# Minibinder design against an NTR domain-containing protein from Cotesia

Target sequence: MIRFVFLLTLSLATIYEANACSCAAFPLQQLFCESDFVIKMKIEDILKNEQSPYLMYKVNVLETYKASDAAKTALKNELVATNPESGICGLMYQRDDVVVVGGTVTNGLSHISLCELHIENAKKIAAKETNLRENYIKSCVSVV

Starting minibinder sequence: DEEKKIFFIFFKKKLKRYYYLLYYYYDLKEALKEGGKRRKRYKAQLKNVKKKLKRTKIQLIIMIIIFILFA

Backbone model:
Amino acid sequence: MIRFVFLLTLSLATIYEANACSCAAFPLQQLFCESDFVIKMKIEDILKNEQSPYLMYKVNVLETYKASDAAKTALKNELVATNPESGICGLMYQRDDVVVVGGTVTNGLSHISLCELHIENAKKIAAKETNLRENYIKSCVSVV
Amino acid sequence: DEEKKIFFIFFKKKLKRYYYLLYYYYDLKEALKEGGKRRKRYKAQLKNVKKKLKRTKIQLIIMIIIFILFA
């Protein structure tokens, strides 16, 4: 009985934790402008190493909407990193998923997350294609 | 026993989450140094991750206290 109360208390403590990723909300226009790269990619392989703090995707880049010089260099290895769990804002994809993502390059590593630009639904990607190709880049203010 | 075993499974899982949050926090700090144009967005996300780190740390401490009191 005391042991059951101990287990119940432990379960409540773990459930009470908010496991969902929390992001500050920003419009796609701003996420696009602030990203080092925005690409359409297909997931070719999922490379998970329990010793690594990252989940790595081997990708095929289908289209590049935006890339800094650092991002062009970083994406040559065809690897994209994310956080290893969705609760810490990782993007959880399966092999053969085709997605649009934007991210940042830090220390030569291309990184994506739930708090960056991401579009997974094929109809939503198609609906945004003109913005991704032409309109978002025109409205990026380089000052400030 | 079984109850201690279950405790250590949950404790290890929460500790691993704290570890991953800590790496994410330092990645954001490093990105903030380099991305002046992204300063507001990274500061906002850094603040959110710092809150999760503090919450997870407190939960780890509470789990230890409960273990000491009932073990």
């Amino acid at each position: 009985m005391i042991r059951f109360v101990f287990l119940l208390t432990l379960s409540l403590a773990t459930i009470y934790e908010a496991n969902a990723c929390s992001c500050a909300a920003f419009p796609l226009q701003q996420l696009f402008c602030e990203s080092d790269f925005v690409i359409k990619m297909k997931i070719e392989d999922i490379l998970k190493n329990e010793q690594s703090p990252y989940l790595m995707y081997k990708v095929n880049v289908l289209e590049t909407y935006k890339a800094s010089d650092a991002a062009k260099t970083a994406l040559k290895n065809e690897l994209v990193a994310t956080n290893p769990e969705s609760g810490i804002c990782g993007l959880m994809y399966q092999r053969d998923d085709v997605v649009v993502v934007g991210g940042t390059v830090t220390n030569g590593l291309s990184h994506i997350s739930l708090c960056e630009l991401h579009i997974e639904n094929a109809k939503k990607i198609a609906a945004k294609e003109t913005n991704l190709r032409e309109n978002y880049i025109k409205s990026c203010v380089s000052v400030v | 026993d079984e109850e201690k075993k279950i405790f250590f499974i949950f404790f290890k899982k929460k500790l691993k989450r704290y570890y991953y949050l800590l790496y994410y926090y330092y990645d954001l700090k490093e990105a903030l140094k380099e991305g002046g144009k992204r300063r507001k967005r990274y500061k906002a996300q850094l603040k959110n991750v710092k809150k999760k780190l503090k919450r997870t740390k407190i939960q780890l401490i509470i789990m230890i206290i409960i273990f000491i009191l009932f073990a």

Nothing here is measured in the lab: all structures and effects on binding are computational predictions.

## 1. Y42->T

Swapping Y42->T in the binder's second helix leaves predicted affinity about the same. The tyrosine hydrogen-bonds to target T104, whereas the shorter threonine finds no steady partner. The salt bridge between binder R41 and target E116 also disappears. These losses have little apparent cost, which suggests that neither interaction is essential at this stage. The starting sequence remains the incumbent, the best design so far.

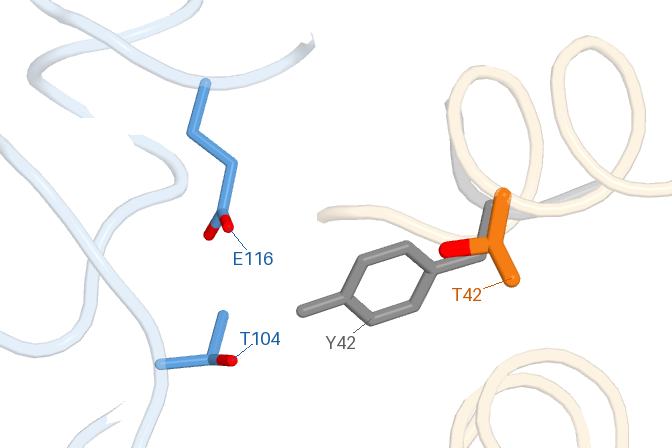
Y42->T near target T104 and E116, with the old side chain in gray, the new one in orange and target residues in blue. Dashes in these pictures mark polar contacts in a single prediction; only those that persist from model to model count as bonds in the text.

## 2. Y20->M and Y23->I

With Y20->M and Y23->I in the first helix, the design is expected to be a weaker binder. In the incumbent, Y20 lies against target P53, P84, E85 and I88, and Y23 also rests on P53. The variant cannot be placed reliably, so its contacts are unknown. Aromatic rings often stack well against proline, and removing both may undermine this patch, but the effects of the two swaps cannot be separated. Neither is kept.

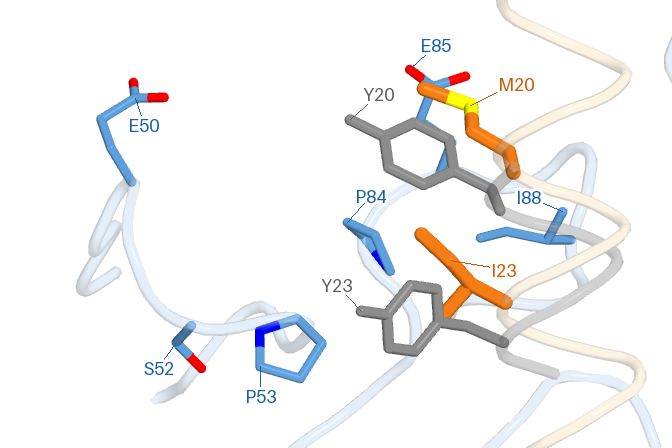
Y20->M and Y23->I, shown with target P53, P84, E85 and I88.

## 3. N48->I

Predicted affinity rises with N48->I in the second helix. The asparagine only grazes the target loop at S22, C23 and A24, while isoleucine settles against S22. Nearby, binder Y42 gains packing against target T104 and E116, along with a hydrogen bond to E116. A branched nonpolar side chain probably covers this stretch of small residues better than an amide with no hydrogen-bond partner on the target. This design becomes the incumbent.

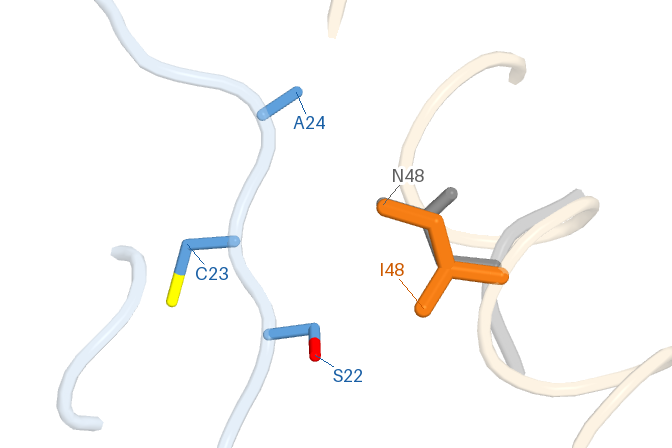
N48->I beside target S22, C23 and A24.

## 4. I48->V

Trimming the same position with I48->V is disfavored by the calculation. Valine still contacts target S22, but binder Y42 no longer packs against target E116. Since valine is also branched and nonpolar, those properties alone seem insufficient, and isoleucine's extra carbon may help seat the helix. I48 stays.

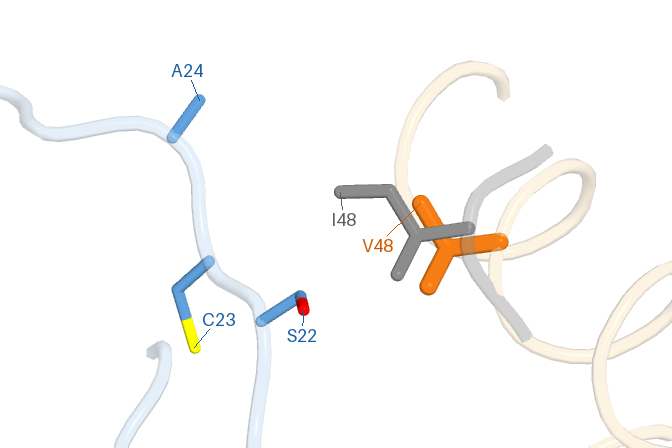
I48->V next to target S22, C23 and A24.

## 5. F10->L and Y24->N

The design carrying F10->L and Y24->N, both in the first helix, is predicted to bind more tightly. Binder position 10 contacts target L10 with either side chain. At position 24, the tyrosine's packing against target N83 and C89 gives way to hydrogen bonds from asparagine to the backbone of target A20 and G87. A short amide is well suited to bridging exposed backbone in neighboring loops.

The pose also shifts. Binder R17 leaves target G87 and hydrogen-bonds to the backbone of target A18, binder Y20 gains contact with target A20 and a hydrogen bond to target E85, and binder K16 loses its salt bridge to target E50. The local chemistry changes more at position 24, but neither swap is tested alone. Both enter the incumbent.

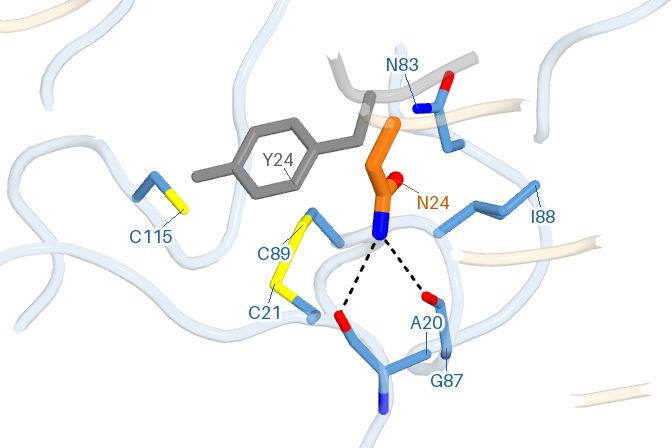
Y24->N among target A20, N83, G87 and C89.

## 6. N24->R

N24->R is computed to be unfavorable. Arginine hydrogen-bonds to the backbone of target S22 and leans on target C89, giving up the asparagine's bonds to target A20 and G87. Binder R17 meanwhile trades its bond to the target A18 backbone for packing and a salt bridge with target E17. The long, charged side chain appears to be a poor substitute for an amide that ties the two loops together. The incumbent keeps N24.

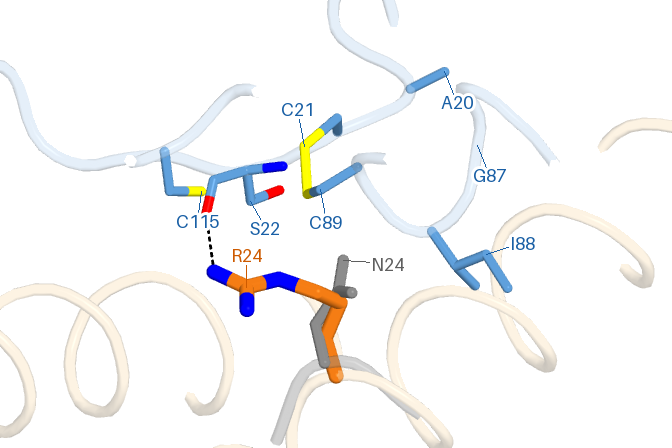
N24->R with target A20, S22, G87 and C89.

## 7. R38->Y and F67->W

Predicted affinity falls sharply when R38->Y and F67->W are made in the second helix. In the incumbent, R38 forms a salt bridge with target D36, hydrogen-bonds to the backbone of target E34, and lies against E34 and T104. Binder F67 has no lasting contact with the target. The variant's position on the target is uncertain. Removing a positive charge from an acidic patch is a plausible cause, although the bulkier tryptophan could contribute. Both swaps are dropped.

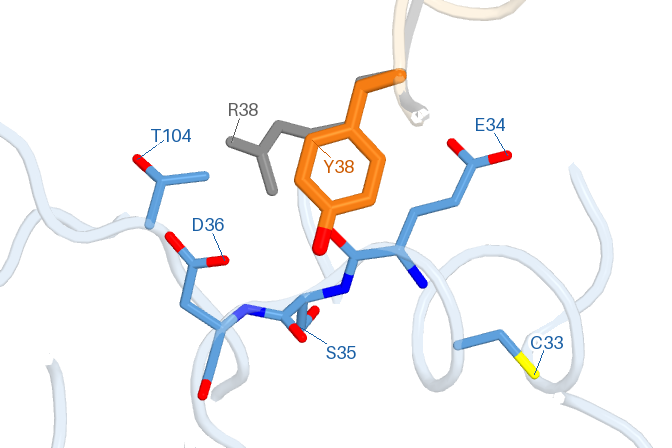
R38->Y overlaid on the incumbent's pose, near target E34, D36 and T104.

## 8. A44->G and F67->Y

Combining A44->G with F67->Y gives a design expected to be a much weaker binder. Both sites are in the second helix, where A44 only brushes target A24 and F26, and F67 makes no stable target contact. No dependable pose emerges, and such sparse contacts do not explain so large a drop. Glycine may destabilize the helix, but this design and the previous one both replace F67, so a role for that residue cannot be excluded. The incumbent is unchanged.

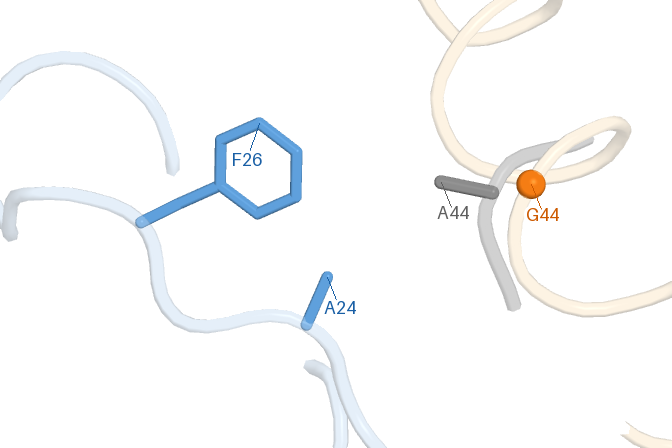
A44->G beside target A24 and F26.

## 9. F7->Y and Y42->R

The pair F7->Y and Y42->R is strongly disfavored by the calculation. Binder F7, in the first helix, nestles against F6 and L10 of the target's N-terminal helix, while binder Y42 hydrogen-bonds to target E116. The variant has no trustworthy placement. An added hydroxyl may sit poorly on the nonpolar helix, or another arginine may be awkward beside binder R38 and R41. Threonine is tolerated at position 42 in design 1, though in a different background, so loss of that tyrosine may not be the whole cause. Neither swap is carried forward.

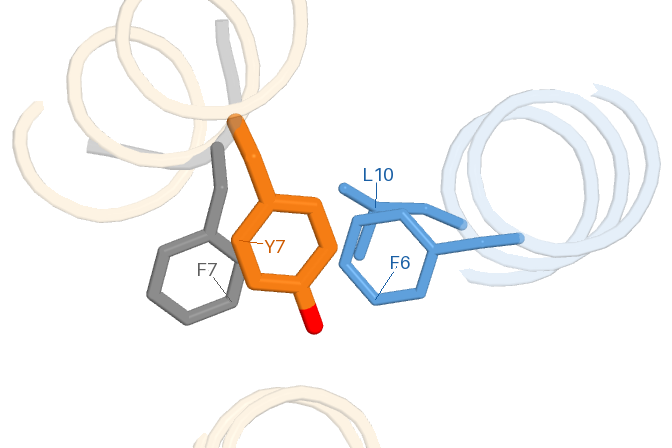
F7->Y superimposed on the incumbent's pose, with target F6 and L10.

## 10. Y20->D

With Y20->D in the first helix, the design is expected to be a stronger binder. Tyrosine contacts target A20, E85, G87 and I88 and hydrogen-bonds to E85. Aspartate retains the contacts with G87 and I88 but brings its negative charge close to E85, which would ordinarily be a penalty. However, binder K16 now forms a salt bridge with E85. The aspartate sits one helical turn from that lysine and may help position it, offsetting the repulsion. D20 joins the incumbent.

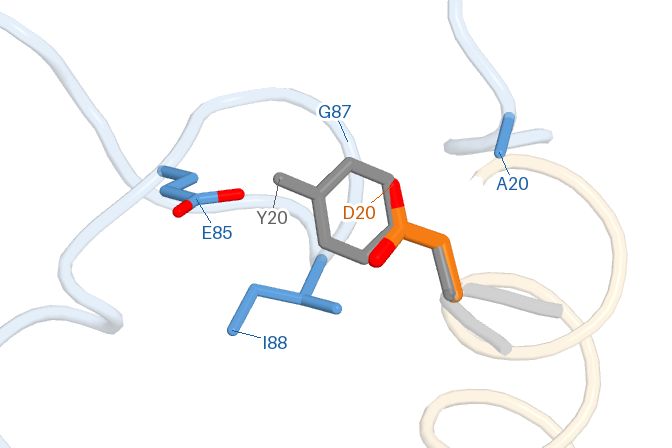
Y20->D with target A20, E85, G87 and I88.

## 11. N24->Y and I48->Q

Making N24->Y and I48->Q together lowers predicted affinity by a wide margin. The restored tyrosine returns to target N83 and C89 at the expense of the hydrogen bond to the target G87 backbone. Glutamine only skims target S22, whereas I48 in the current incumbent rests on target A24.

The binder shifts as well. Its R17 leaves target A18 and A20 and takes over the salt bridge to target E85 from binder K16. New contacts, from binder D20 to target P84 and from binder L21 to target I88, apparently do not compensate. The result agrees with the earlier preferences at both positions, without showing which matters more. N24 and I48 stay.

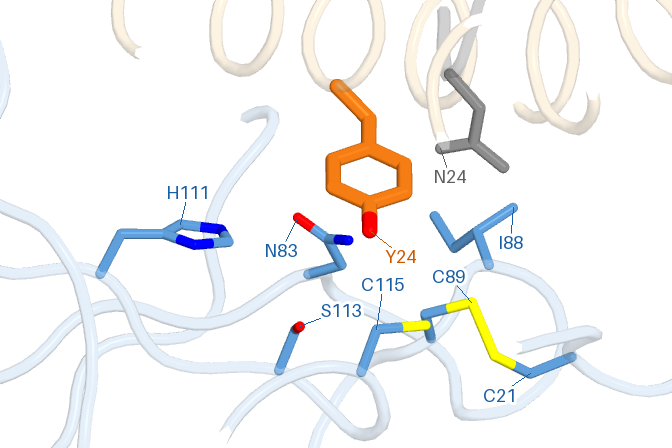
N24->Y near target N83, I88 and C89.

## 12. I66->L

I66->L, near the end of the second helix, makes no appreciable difference to predicted binding. Isoleucine has only marginal contact with target L10, and leucine lies against target T9. The two side chains have the same size and similar chemistry, and this edge of the target helix seems to accept either. The incumbent retains I66.

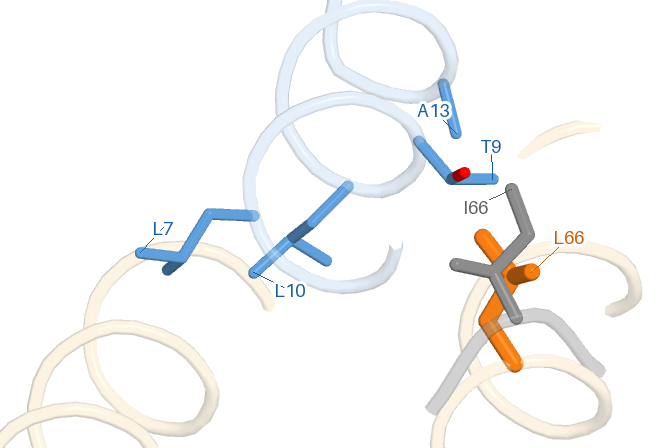
I66->L alongside target T9 and L10.

## 13. Q45->V and I48->V

A design with Q45->V and I48->V in the second helix is predicted to bind more weakly. Q45 reaches target A24 and C115, while valine at that position contacts target F26 instead. At position 48, packing against target A24 dwindles to a glancing contact with target S22. Shortening both side chains probably leaves the loop less well covered. Because I48->V is unfavorable alone in design 4, the drop says little about Q45->V itself. Both are discarded.

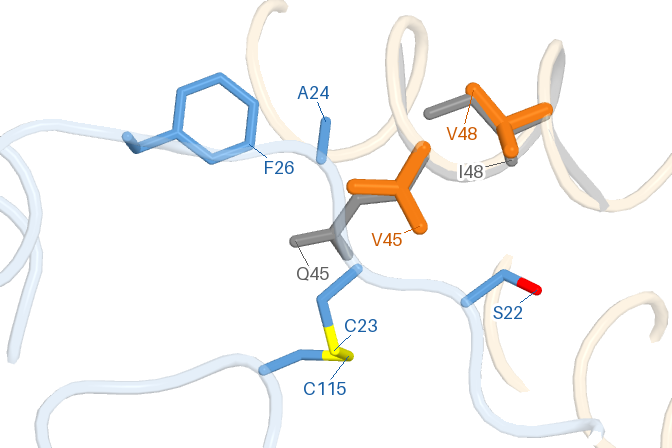
Q45->V and I48->V facing target S22, A24, F26 and C115.

## 14. N24->Q and Q45->N

Predicted affinity holds roughly steady with N24->Q and Q45->N. In the incumbent, N24 hydrogen-bonds to the target G87 backbone. Glutamine keeps that bond, adds bonds to the backbone of target A20 and S22, and contacts target C21 and C89. At position 45, asparagine exchanges packing against target A24 and C115 for contact with target C23 and a hydrogen bond to the A24 backbone.

Elsewhere, binder R41 gains contact with target E34, and binder Y42 loses its bond to target E116. Both sites may accept either amide, or the swaps may cancel each other. The added hydrogen bonds bring no net predicted gain, and the incumbent stands.

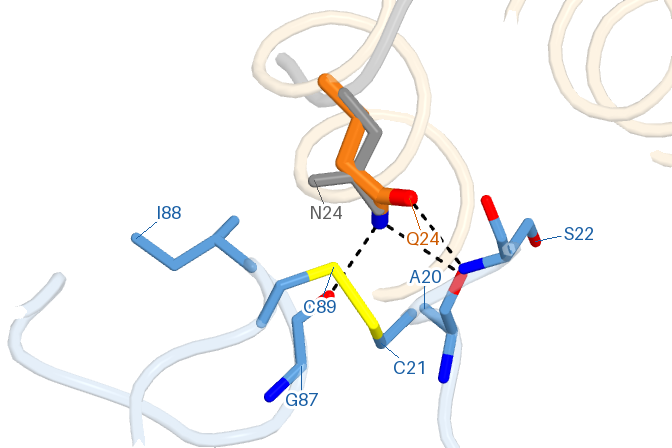
N24->Q among target A20, C21, S22, G87 and C89.

## 15. R17->V and D27->E

The combination of R17->V and D27->E in the first helix is favored by the calculation. Arginine contacts target E17 and A20, with a salt bridge to the former and a hydrogen bond to the target A18 backbone. Valine gives up these polar interactions and fits against target A18 and A20, a reasonable match for their small nonpolar side chains. At position 27, aspartate scarcely reaches target N83, while the longer glutamate hydrogen-bonds to it.

Binder D20 also gains contact with target A20, and binder F70 with target V5. Either swap, or both, could account for the improvement. The pair is carried into the new incumbent.

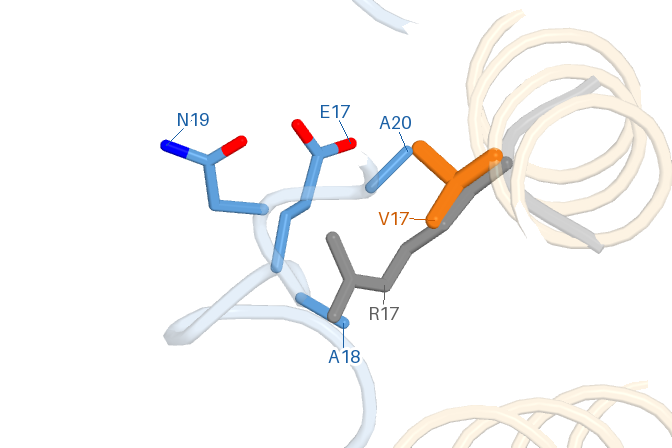
R17->V beside target E17, A18, N19 and A20.

## 16. D20->T

D20->T is computed to be strongly unfavorable. Threonine removes the like-charge pairing with target E85 and still touches target A20 and G87, but it loses target I88. Binder K16 also loses its salt bridge to E85, binder V17 its contact with target A20, and binder E27 its hydrogen bond to target N83. These losses span several turns of the first helix, suggesting that aspartate helps seat the whole segment in a way threonine does not. D20 is retained.

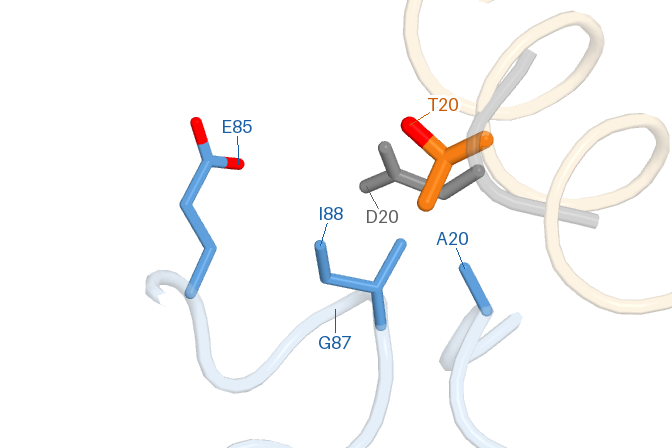
D20->T near target A20, E85, G87 and I88.

## 17. I9->K

The swap I9->K in the first helix is essentially neutral in the calculation. Neither side chain makes a persistent contact with the target, which probably explains why a change from nonpolar to charged matters so little. The incumbent keeps I9.

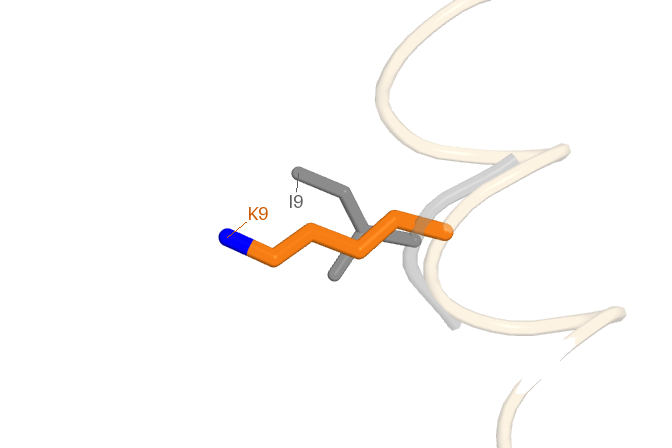
I9->K, with no target residue close enough to be drawn.

## 18. D20->Y and Q45->I

Predicted affinity falls with D20->Y and Q45->I. Tyrosine keeps the aspartate's contacts with target A20, G87 and I88 and replaces the repulsion from target E85 with a hydrogen bond. Isoleucine keeps the glutamine's contact with target C115 and adds target F26. Farther away, binder K14 meets target T14, while binder F70 leaves target V5.

The local contacts look no worse and do not explain the result. It is consistent with aspartate outperforming tyrosine in design 10, though Q45->I may also contribute. Neither swap is adopted.

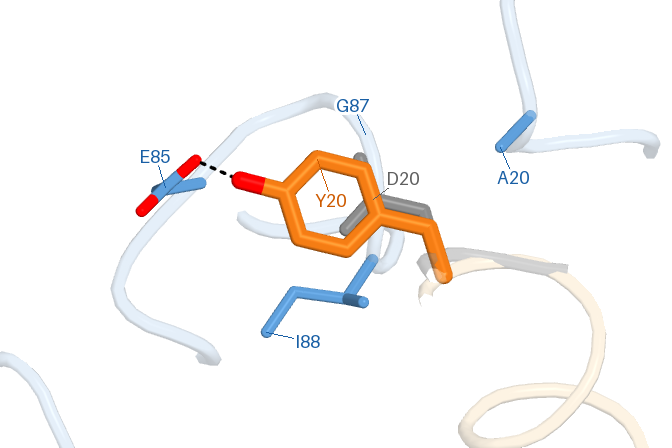
D20->Y with target A20, E85, G87 and I88.

## 19. E2->L and I66->L

Together, E2->L and I66->L leave the design expected to bind about as well as the incumbent. Position 2, at the start of the first helix, has no steady target partner with either residue. I66 now rests against target T9, which leucine only just reaches. As in design 12, the choice between these isomers seems unimportant. The incumbent is unchanged.

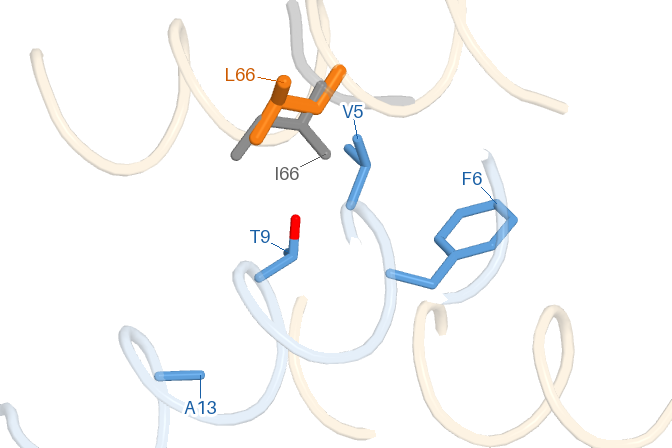
I66->L near target V5, F6, T9 and A13.

## Final design

The best design overall is design 15, which differs from the start by F10->L, R17->V, Y20->D, Y24->N, D27->E and N48->I. It is predicted to bind much more tightly than the starting sequence, and its interface is modelled with confidence.

Final sequence: DEEKKIFFILFKKKLKVYYDLLYNYYELKEALKEGGKRRKRYKAQLKIVKKKLKRTKIQLIIMIIIFILFA

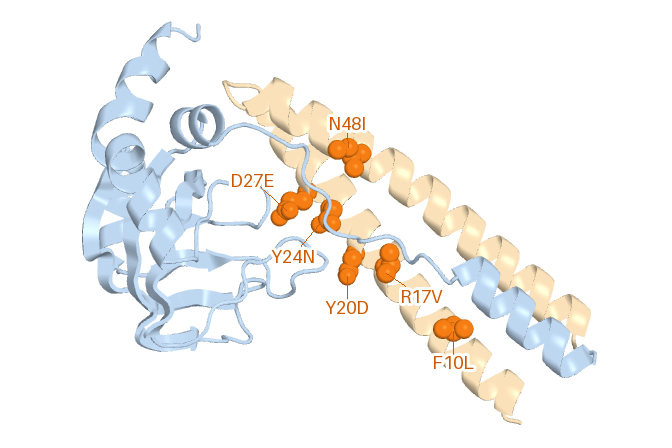
The whole final complex, with the target in pale blue, the binder in pale orange and side chains that differ from the start as orange spheres.

## What the predictions favor

Along the binder's first helix, the predictions favor compact side chains facing the target loops around A20 and G87. Binder position 24 suits an amide that hydrogen-bonds to the backbone of those loops. Asparagine is retained and glutamine appears acceptable, while arginine is disfavored, as is tyrosine in paired swaps. At position 20, aspartate is preferred to tyrosine and threonine despite the nearby target E85, which pairs with binder K16. V17 against the target's alanines and E27 reaching target N83 are favored as a pair.

On the second helix, isoleucine at position 48 is preferred to asparagine and valine for covering target S22 to A24. Binder K52 hydrogen-bonds to target S22, and binder Q45 contacts target C115. The designs with valine or isoleucine at position 45 are disfavored, though each carries another swap. Positive charges at binder K37, R38 and R41 meet the acidic target residues E34, D36 and E116, and look worth preserving, although none is tested alone.

The target's N-terminal helix is covered by nonpolar binder residues F7, L10, I66 and F70, with a salt bridge from binder E3 to target R3. The swaps tried at binder positions 2, 9 and 66 make little predicted difference. The pairs R38->Y with F67->W, A44->G with F67->Y, and F7->Y with Y42->R are best avoided, as each brings a large predicted loss and an uncertain pose. Y20->M with Y23->I also leaves the pose uncertain and is disfavored. Throughout, the predictions seem to reward a well-seated helix more than any extra hydrogen bond or salt bridge taken alone.